Problems in Binder Design: An Antibody Against a DUF1922 Domain-Containing Protein

The target is a DUF1922 domain-containing protein from Thermoprotei, numbered as shown: MLVSARYRCVVCGRVFPKGQGIVLSYGDLTLSFHSSRCASRFFKSLVERVPREELKGYVKKIMEEYEEALSQREKARAKKI
The starting antibody, heavy chain (HC) then light chain (LC), each numbered sequentially from 1: VH: DVQLKQSGPGLVQPSQSLSITCTVSGFSLTSYAVHWVRQSPGKGLEWLGVILPGGLIIYNAAFISRLTISKDNSKSQVFFKMNSLQANDTGIYYCGRSEGLKGMDYWGQGTSVTVSS VL: DIQMTQTTSSLSASLGDRVTISCRASQDGGVGANWYQQKPDGTVKLLIYYAAKLQSGVPSRFSGSGSGTDYSLTISNLEQEDIATYFCQQNGPFSVTFGGGTKLEIK

Folding the sequences together gives this model.
Amino acid sequence: MLVSARYRCVVCGRVFPKGQGIVLSYGDLTLSFHSSRCASRFFKSLVERVPREELKGYVKKIMEEYEEALSQREKARAKKI
Amino acid sequence: DVQLKQSGPGLVQPSQSLSITCTVSGFSLTSYAVHWVRQSPGKGLEWLGVILPGGLIIYNAAFISRLTISKDNSKSQVFFKMNSLQANDTGIYYCGRSEGLKGMDYWGQGTSVTVSS
Amino acid sequence: DIQMTQTTSSLSASLGDRVTISCRASQDGGVGANWYQQKPDGTVKLLIYYAAKLQSGVPSRFSGSGSGTDYSLTISNLEQEDIATYFCQQNGPFSVTFGGGTKLEIK
């Protein structure tokens, strides 16, 4: 089979050329998505399978990071001009 | 003290491969992401990819066919290999770390790469 | 991908001046622009992240502002050591993009 610059979306099966889409590597696994929508569906499915206890520390850390980023954005907006 | 030290060849023949090792100290590769960025006169700063703490790698789609990023957490090393270099790949190549949503707070010293003809 | 545009490629100012460098994103990246300083020797430092948060160890004369797609870096009381090229940057979901840079020179 050709080993050229083509990828197949793991979510919808659509084939796309290199330089387009999203290609991630995880160990020996290649995760190819033709669109952000397909990537989001894949990661939603992944999160659905992980027990709450394994995720909650990461969820809390991510929430804290976005809370700080939002707070800083308000300060940045207030300083406009 | 946080450091990223880069090694690798500075002069590369056309169509050859470039390999750079980023050796880090003062932090764990299991807690921080490491990005690769290059700088060229014609294109400025260009992001090439990132290896995340958990081992997921995200590539700039324009480079995926010829770029491999990997790491060895126990050796505190991140590896960059790009194949089939051409003259327009001439530039300075950097590794840099990031935490979560923050920017790249520490950068390596840069590896100057010249693709001779 | 989010394109980042710095329309001013170079800027000349005097010591002690207040200088503002602008950056526009093609779309909002969610957490705001980051700002970097590259010295003539190639050394790169993070100055600002989350649009306005000052990185540890960065002098308070640096500040960031802006929202949505428009961001600015302000340097008050310009010093000789501020001769550098300044880059803005933003994250997309699966990509990172930088502005073209603004070279700051002191007369």
Every structure and every outcome below is computed, not measured, and none has been checked at the bench.

1. Problem: The parent is the starting antibody. LC Val31, in CDR-L1, rests against Tyr66 and Ala69 of the target. LC Asn91, in CDR-L3, has no steady target contact. Does LC Val31Ile + LC Asn91Gln sacrifice binding strength?
Solution: No, predicted strength is preserved. The mutant ranks about level, and the parent stays. Ile31 still covers Tyr66 but lets go of Ala69, and Gln91 remains out of contact. Both swaps keep the character of the side chain, nonpolar for nonpolar and amide for amide, which may be why so little changes.

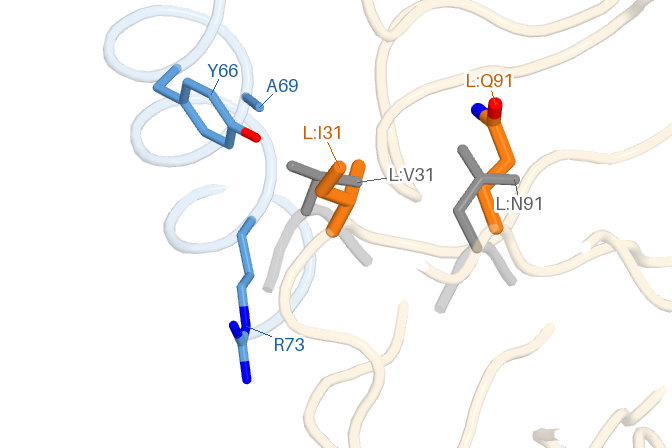
Close-up of LC Val31Ile and Asn91Gln near target Tyr66, Ala69 and Arg73, with old side chains gray, new ones orange and target residues blue. In every panel, a dashed line is a polar contact in that particular model; the text goes by what most predictions agree on, which may be fewer bonds.

2. Problem: HC Gly55, in CDR-H2, only grazes Ser25 and Tyr26 of the target. LC Ala33, in CDR-L1, has no steady contact. Report the expected binding outcome of HC Gly55Glu + LC Ala33Pro relative to the parent.
Solution: Likely improved, so this mutant becomes the new parent. Glu55 grazes the same target residues as glycine did, and Pro33 still touches nothing steadily. The contacts therefore don't explain the predicted gain, and the pair doesn't show which swap brings it.

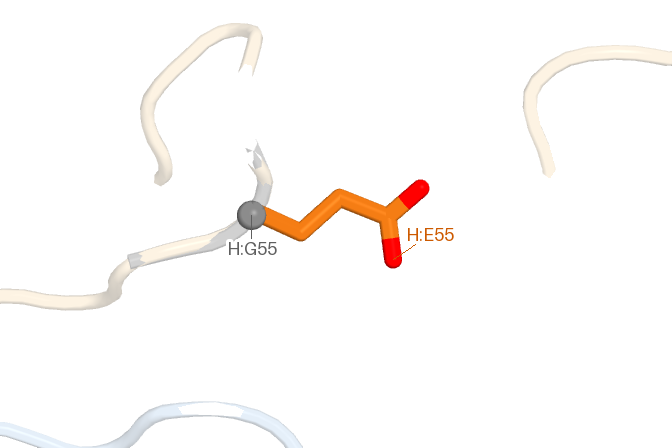
Close-up of HC Gly55Glu, with no target residue close enough to be drawn.

3. Problem: HC Leu101, in CDR-H3, lies against Glu65 and Tyr66 of the target. LC Phe94, in CDR-L3, sits among Ile22, Leu24, Ala39 and Phe43. Is binding to the target preserved in the HC Leu101Ile + LC Phe94Tyr mutant?
Solution: No, it is predicted to be greatly reduced, and the parent stays. The modelled complex no longer settles into a trustworthy arrangement, so there are no new contacts to read. Both swaps look mild on paper, and nothing here shows which one does the damage, or whether it takes both.

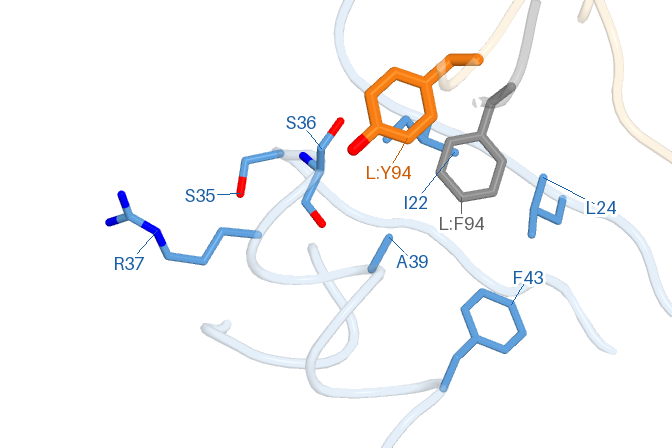
Close-up of LC Phe94Tyr, the mutant laid onto the parent's pose, with target Ile22, Leu24, Ser35, Ser36, Arg37, Ala39 and Phe43.

4. Problem: HC Glu55 grazes Ser25 and Tyr26, and one swap returns it to the original glycine. LC Val31 again rests against Tyr66 and Ala69. Does HC Glu55Gly + LC Val31Pro sacrifice binding strength?
Solution: No, predicted strength is about the same, and the parent stays. Gly55 grazes the same pair. Pro31 keeps both of valine's contacts, plausibly because it is also compact and nonpolar. Nearby, the LC Gly30 backbone loses its hydrogen bond to Arg73, while LC Ala52 gains contact with Lys75.

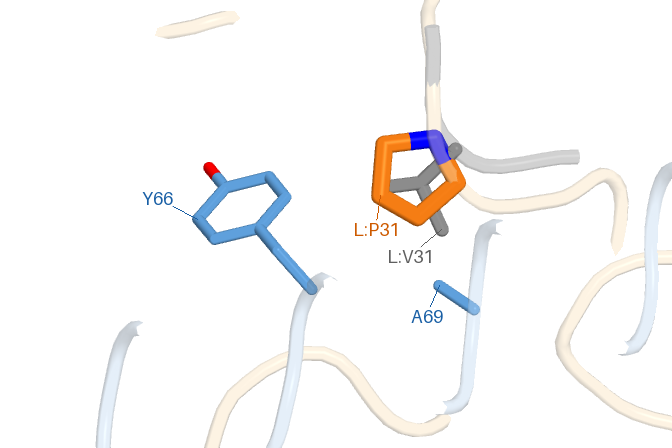
Close-up of LC Val31Pro with target Tyr66 and Ala69.

5. Problem: HC Leu101 covers Glu65 and Tyr66. LC Ala52, in CDR-L2, touches Ala76 on a target helix. Report the expected binding outcome of HC Leu101Ile + LC Ala52Leu relative to the parent.
Solution: Likely impaired, so the parent stays. Ile101 keeps both of leucine's contacts, and Leu52 reaches Gln72 and Arg73 as well as Ala76. Yet its LC neighbours lose ground: the backbone hydrogen bonds from Lys53 to Gln72 and from Gly66 to Ala76 disappear, as does Ser65's contact with Lys79. The larger leucine may crowd them out, though Leu101Ile could share the blame.

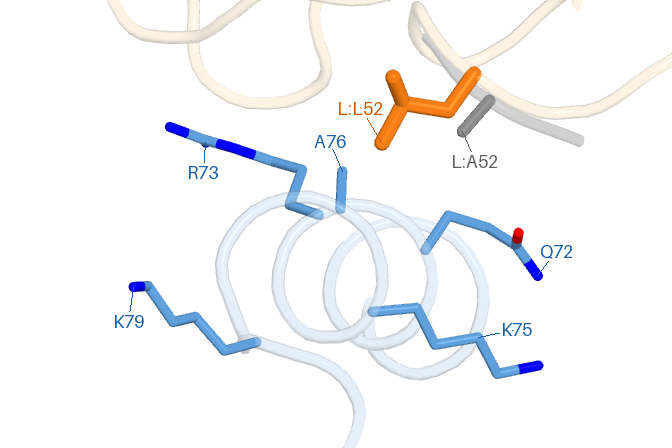
Close-up of LC Ala52Leu with target Gln72, Arg73, Lys75, Ala76 and Lys79.

6. Problem: LC Tyr49 is a framework residue beside CDR-L2 that just brushes Glu68 of the target. Is binding to the target preserved in the LC Tyr49Trp mutant?
Solution: No, it is predicted to be greatly reduced, and the parent stays. The model finds no dependable placement, so no contacts can be given for Trp49. This swap stands alone, so the loss belongs to it. Tryptophan is bulkier than tyrosine and may simply not fit here, even though tyrosine makes little direct contact.

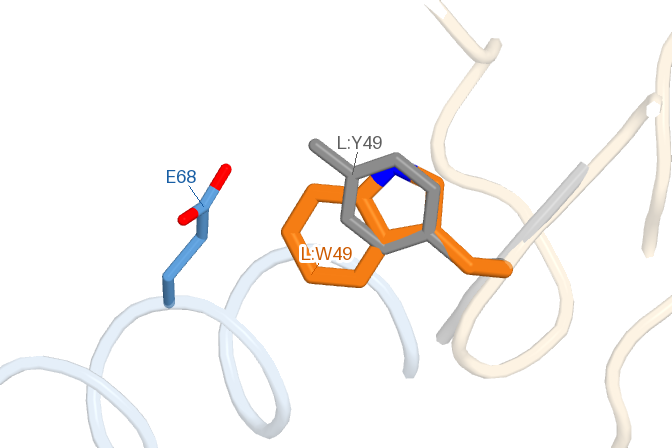
Close-up of LC Tyr49Trp, the mutant laid onto the parent's pose, with target Glu68.

7. Problem: HC Leu56, in CDR-H2, presses on Leu24 and Tyr26 of a target strand. LC Gly32, in CDR-L1, has no steady contact. Does HC Leu56Asp + LC Gly32Lys sacrifice binding strength?
Solution: Yes, much of it is predicted to be lost, and the parent stays. Again the modelled complex has no reliable arrangement, so the new contacts are unknown. A likely contributor is the charge on Asp56, which is poorly suited to a place where leucine meets nonpolar Leu24. Lys32 arrives at the same time and can't be cleared.

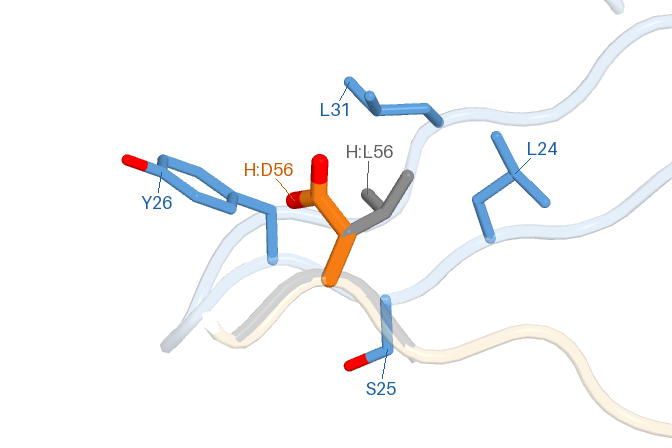
Close-up of HC Leu56Asp, the mutant laid onto the parent's pose, with target Leu24, Ser25, Tyr26 and Leu31.

8. Problem: HC Leu52 belongs to CDR-H2 but makes no steady contact with the target. Report the expected binding outcome of HC Leu52Ala relative to the parent.
Solution: Likely improved, and the mutant becomes the new parent. Ala52 doesn't touch the target either, and LC Phe94 even loses its contact with Phe43. The contacts don't account for the gain. Alanine's smaller size may ease crowding within the antibody, but that is only a guess.

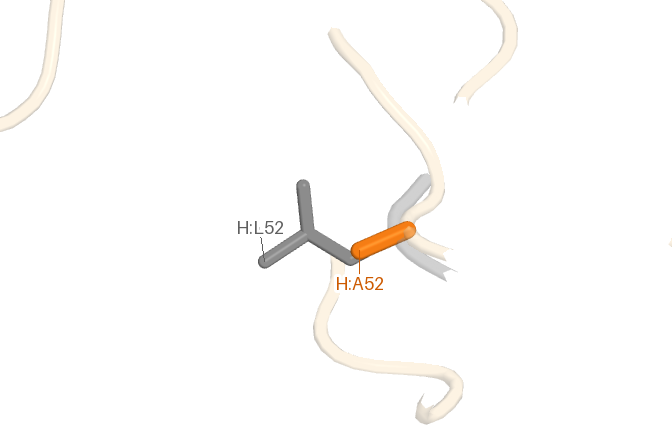
Close-up of HC Leu52Ala, with no target residue close enough to be drawn.

9. Problem: LC Gly30, in CDR-L1, makes a backbone hydrogen bond to Arg73 of the target. LC Phe94 now lies against Ile22 and Leu24. Is binding to the target preserved in the LC Gly30Gln + LC Phe94Tyr mutant?
Solution: Yes, preserved and predicted to improve, so this mutant becomes the new parent. Gln30 keeps the backbone bond to Arg73, and Tyr94 keeps both nonpolar neighbours, probably because its aromatic ring remains. Unchanged contacts can't explain the gain itself. Phe94Tyr also appears in the failed mutant of problem 3, alongside Leu101Ile and in an earlier parent, so it is clearly not ruinous in every setting.

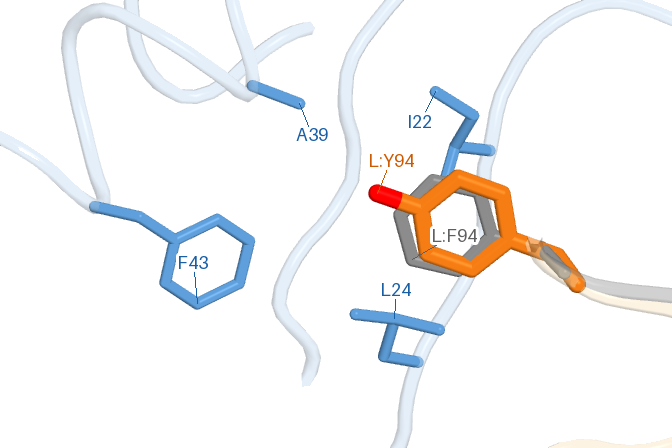
Close-up of LC Phe94Tyr with target Ile22, Leu24, Ala39 and Phe43.

10. Problem: HC Gly54, in CDR-H2, brushes Tyr26 of the target, and LC Ala51, in CDR-L2, brushes Ala76. Does HC Gly54Val + LC Ala51Phe sacrifice binding strength?
Solution: Yes, some strength is predicted to be lost, and the parent stays. Val54 has no steady contact, while Phe51 lies on Arg73. LC Lys53 gains a salt bridge with Glu68, and HC Ala61 meets Gly19. Against that, LC Gln30 loses its backbone bond to Arg73 and LC Val31 loses Ala69. The bulk of Phe51 may disturb these CDR-L1 contacts, but Val54 isn't ruled out.

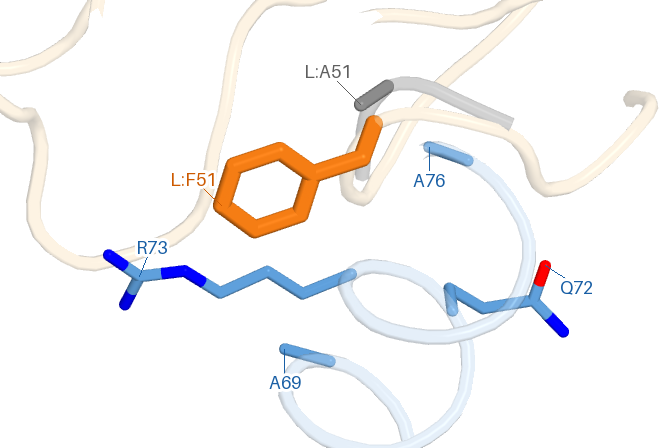
Close-up of LC Ala51Phe with target Ala69, Gln72, Arg73 and Ala76.

11. Problem: HC Leu101 covers Glu65 and Tyr66. LC Tyr50, in CDR-L2, lies across Glu68, Ala69 and Gln72 of the target helix. Report the expected binding outcome of HC Leu101His + LC Tyr50Phe relative to the parent.
Solution: Likely comparable, so the parent stays. His101 trades nonpolar contact for hydrogen bonds to Glu65, from both its backbone and its side chain, a reasonable match for a polar ring facing an acid. Phe50 keeps all of tyrosine's contacts and adds Glu65, which suggests that the ring matters more here than the hydroxyl.

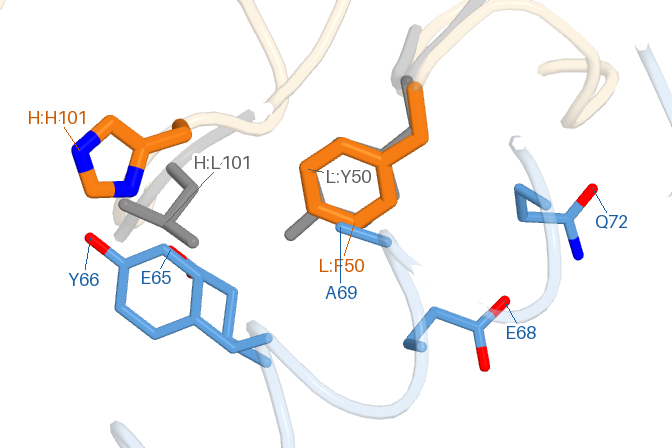
Close-up of LC Tyr50Phe and HC Leu101His with target Glu65, Tyr66, Glu68, Ala69 and Gln72.

12. Problem: HC Leu56 presses on Leu24 and Tyr26, and HC Leu101 covers Glu65 and Tyr66. Is binding to the target preserved in the HC Leu56Ile + HC Leu101Asp mutant?
Solution: No, it is predicted to be greatly reduced, and the parent stays. The model gives no arrangement worth reading for contacts. Asp101 would bring a negative charge towards the negative Glu65, a likely source of repulsion. Leu56Ile is the gentler change, but its share is unknown.

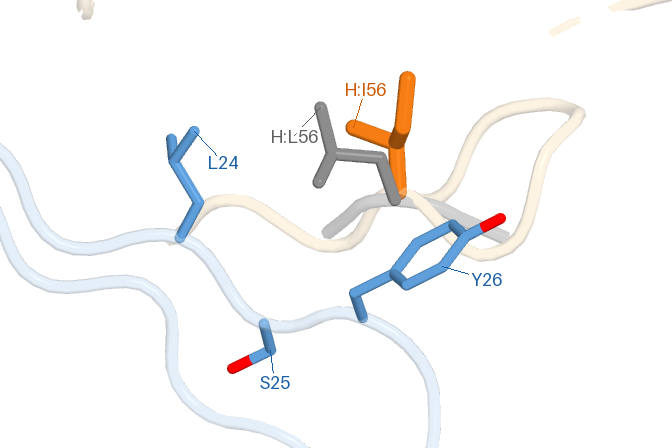
Close-up of HC Leu56Ile, the mutant laid onto the parent's pose, with target Leu24, Ser25 and Tyr26.

13. Problem: HC Glu55 grazes Ser25, Tyr26 and Gly27, and LC Val31 rests against Tyr66 and Ala69. Does HC Glu55Phe + LC Val31Trp sacrifice binding strength?
Solution: Yes, a predicted loss, and the parent stays. Phe55 gains a backbone-to-backbone hydrogen bond with Gly27, while Trp31 keeps Tyr66 but loses Ala69. Isoleucine also lost Ala69 in problem 1 without a predicted penalty, so that contact alone doesn't explain the result. Tryptophan's size may matter, or the fault may lie with Phe55.

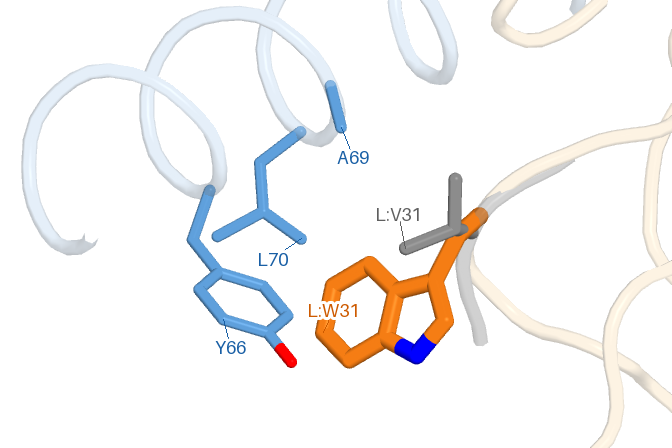
Close-up of LC Val31Trp with target Tyr66, Ala69 and Leu70.

14. Problem: HC Ile57, in CDR-H2, pairs backbone to backbone with Ser25 of the target, and its side chain lies on the same residue. Next to it, HC Ile58 covers Leu24. Report the expected binding outcome of HC Ile57Val + HC Ile58Phe relative to the parent.
Solution: Likely impaired, so the parent stays. Val57 keeps the backbone bond but not the side-chain contact, plausibly because valine is smaller. Phe58 still covers Leu24. Whether the loss comes from position 57, position 58 or both is open.

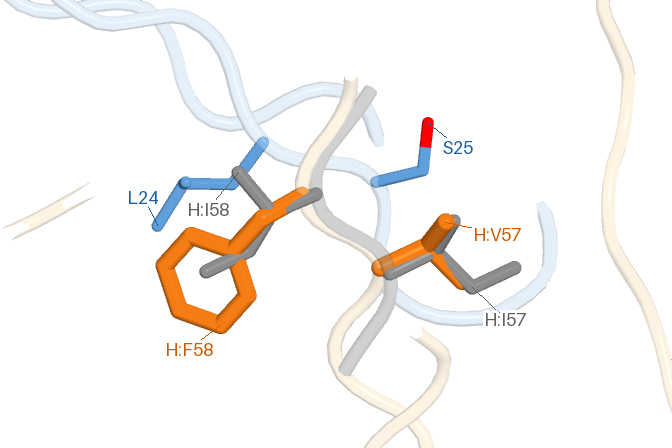
Close-up of HC Ile57Val and Ile58Phe with target Leu24 and Ser25.

15. Problem: HC Ile57 and HC Ile58 hold Ser25 and Leu24 as before. Is binding to the target preserved in the HC Ile57Val + HC Ile58Leu mutant?
Solution: No, it is predicted to be reduced, and the parent stays. Val57 again keeps only its backbone bond, and Leu58 still covers Leu24. HC Ala61 gains Gly19, but LC Tyr94 loses Leu24. Ile57Val is common to this mutant and the last, which makes it a suspect, though it is never tried alone.

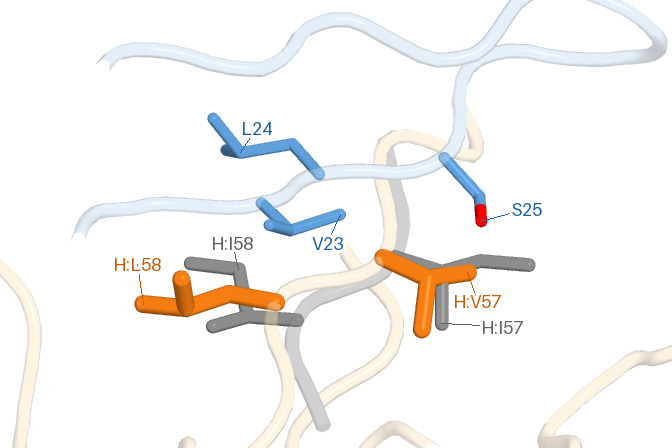
Close-up of HC Ile57Val and Ile58Leu with target Val23, Leu24 and Ser25.

The best design overall is the mutant from problem 9, predicted to bind far better than the starting antibody. It carries HC Leu52Ala + HC Gly55Glu + LC Gly30Gln + LC Ala33Pro + LC Phe94Tyr.
The final antibody, heavy chain then light chain: VH: DVQLKQSGPGLVQPSQSLSITCTVSGFSLTSYAVHWVRQSPGKGLEWLGVIAPGELIIYNAAFISRLTISKDNSKSQVFFKMNSLQANDTGIYYCGRSEGLKGMDYWGQGTSVTVSS VL: DIQMTQTTSSLSASLGDRVTISCRASQDGQVGPNWYQQKPDGTVKLLIYYAAKLQSGVPSRFSGSGSGTDYSLTISNLEQEDIATYFCQQNGPYSVTFGGGTKLEIK

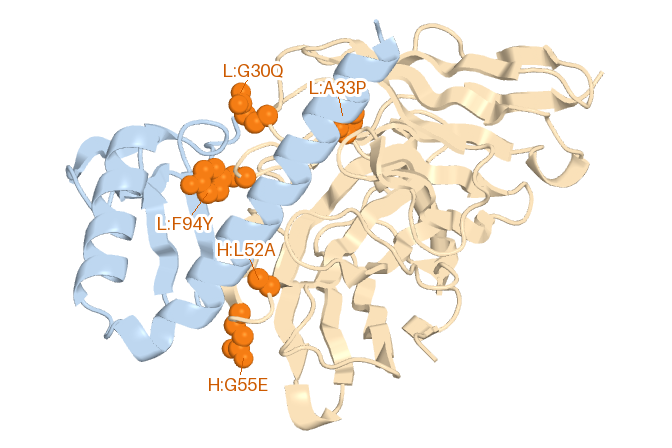
The whole final complex, target pale blue and antibody pale orange, with the side chains that differ from the start shown as orange spheres.

What this target wants from a binder

The predictions favor a nonpolar CDR-H2 edge along the target strand: HC Leu56 on Leu24 and Tyr26, Ile57 on Ser25, and Ile58 on Leu24. Every swap tried at these positions comes with a loss, always in a pair, so keeping all three is the cautious choice. LC position 94 wants an aromatic ring beside Ile22 and Leu24, and tyrosine serves in the best design.

Along the target helix, LC position 50 also wants an aromatic ring, with or without the hydroxyl. LC position 31 accepts compact nonpolar side chains, while tryptophan is doubtful. LC Asp28, never varied, forms a salt bridge with Arg73. At HC position 101, leucine works and histidine seems to, isoleucine appears only in losing pairs, and aspartate is a poor bet beside Glu65.

Avoid a negative charge at HC position 56, tryptophan at LC position 49, and, more tentatively, added bulk at LC positions 51 and 52. Finally, look beyond direct contact: HC Leu52Ala is predicted to help without touching the target at all.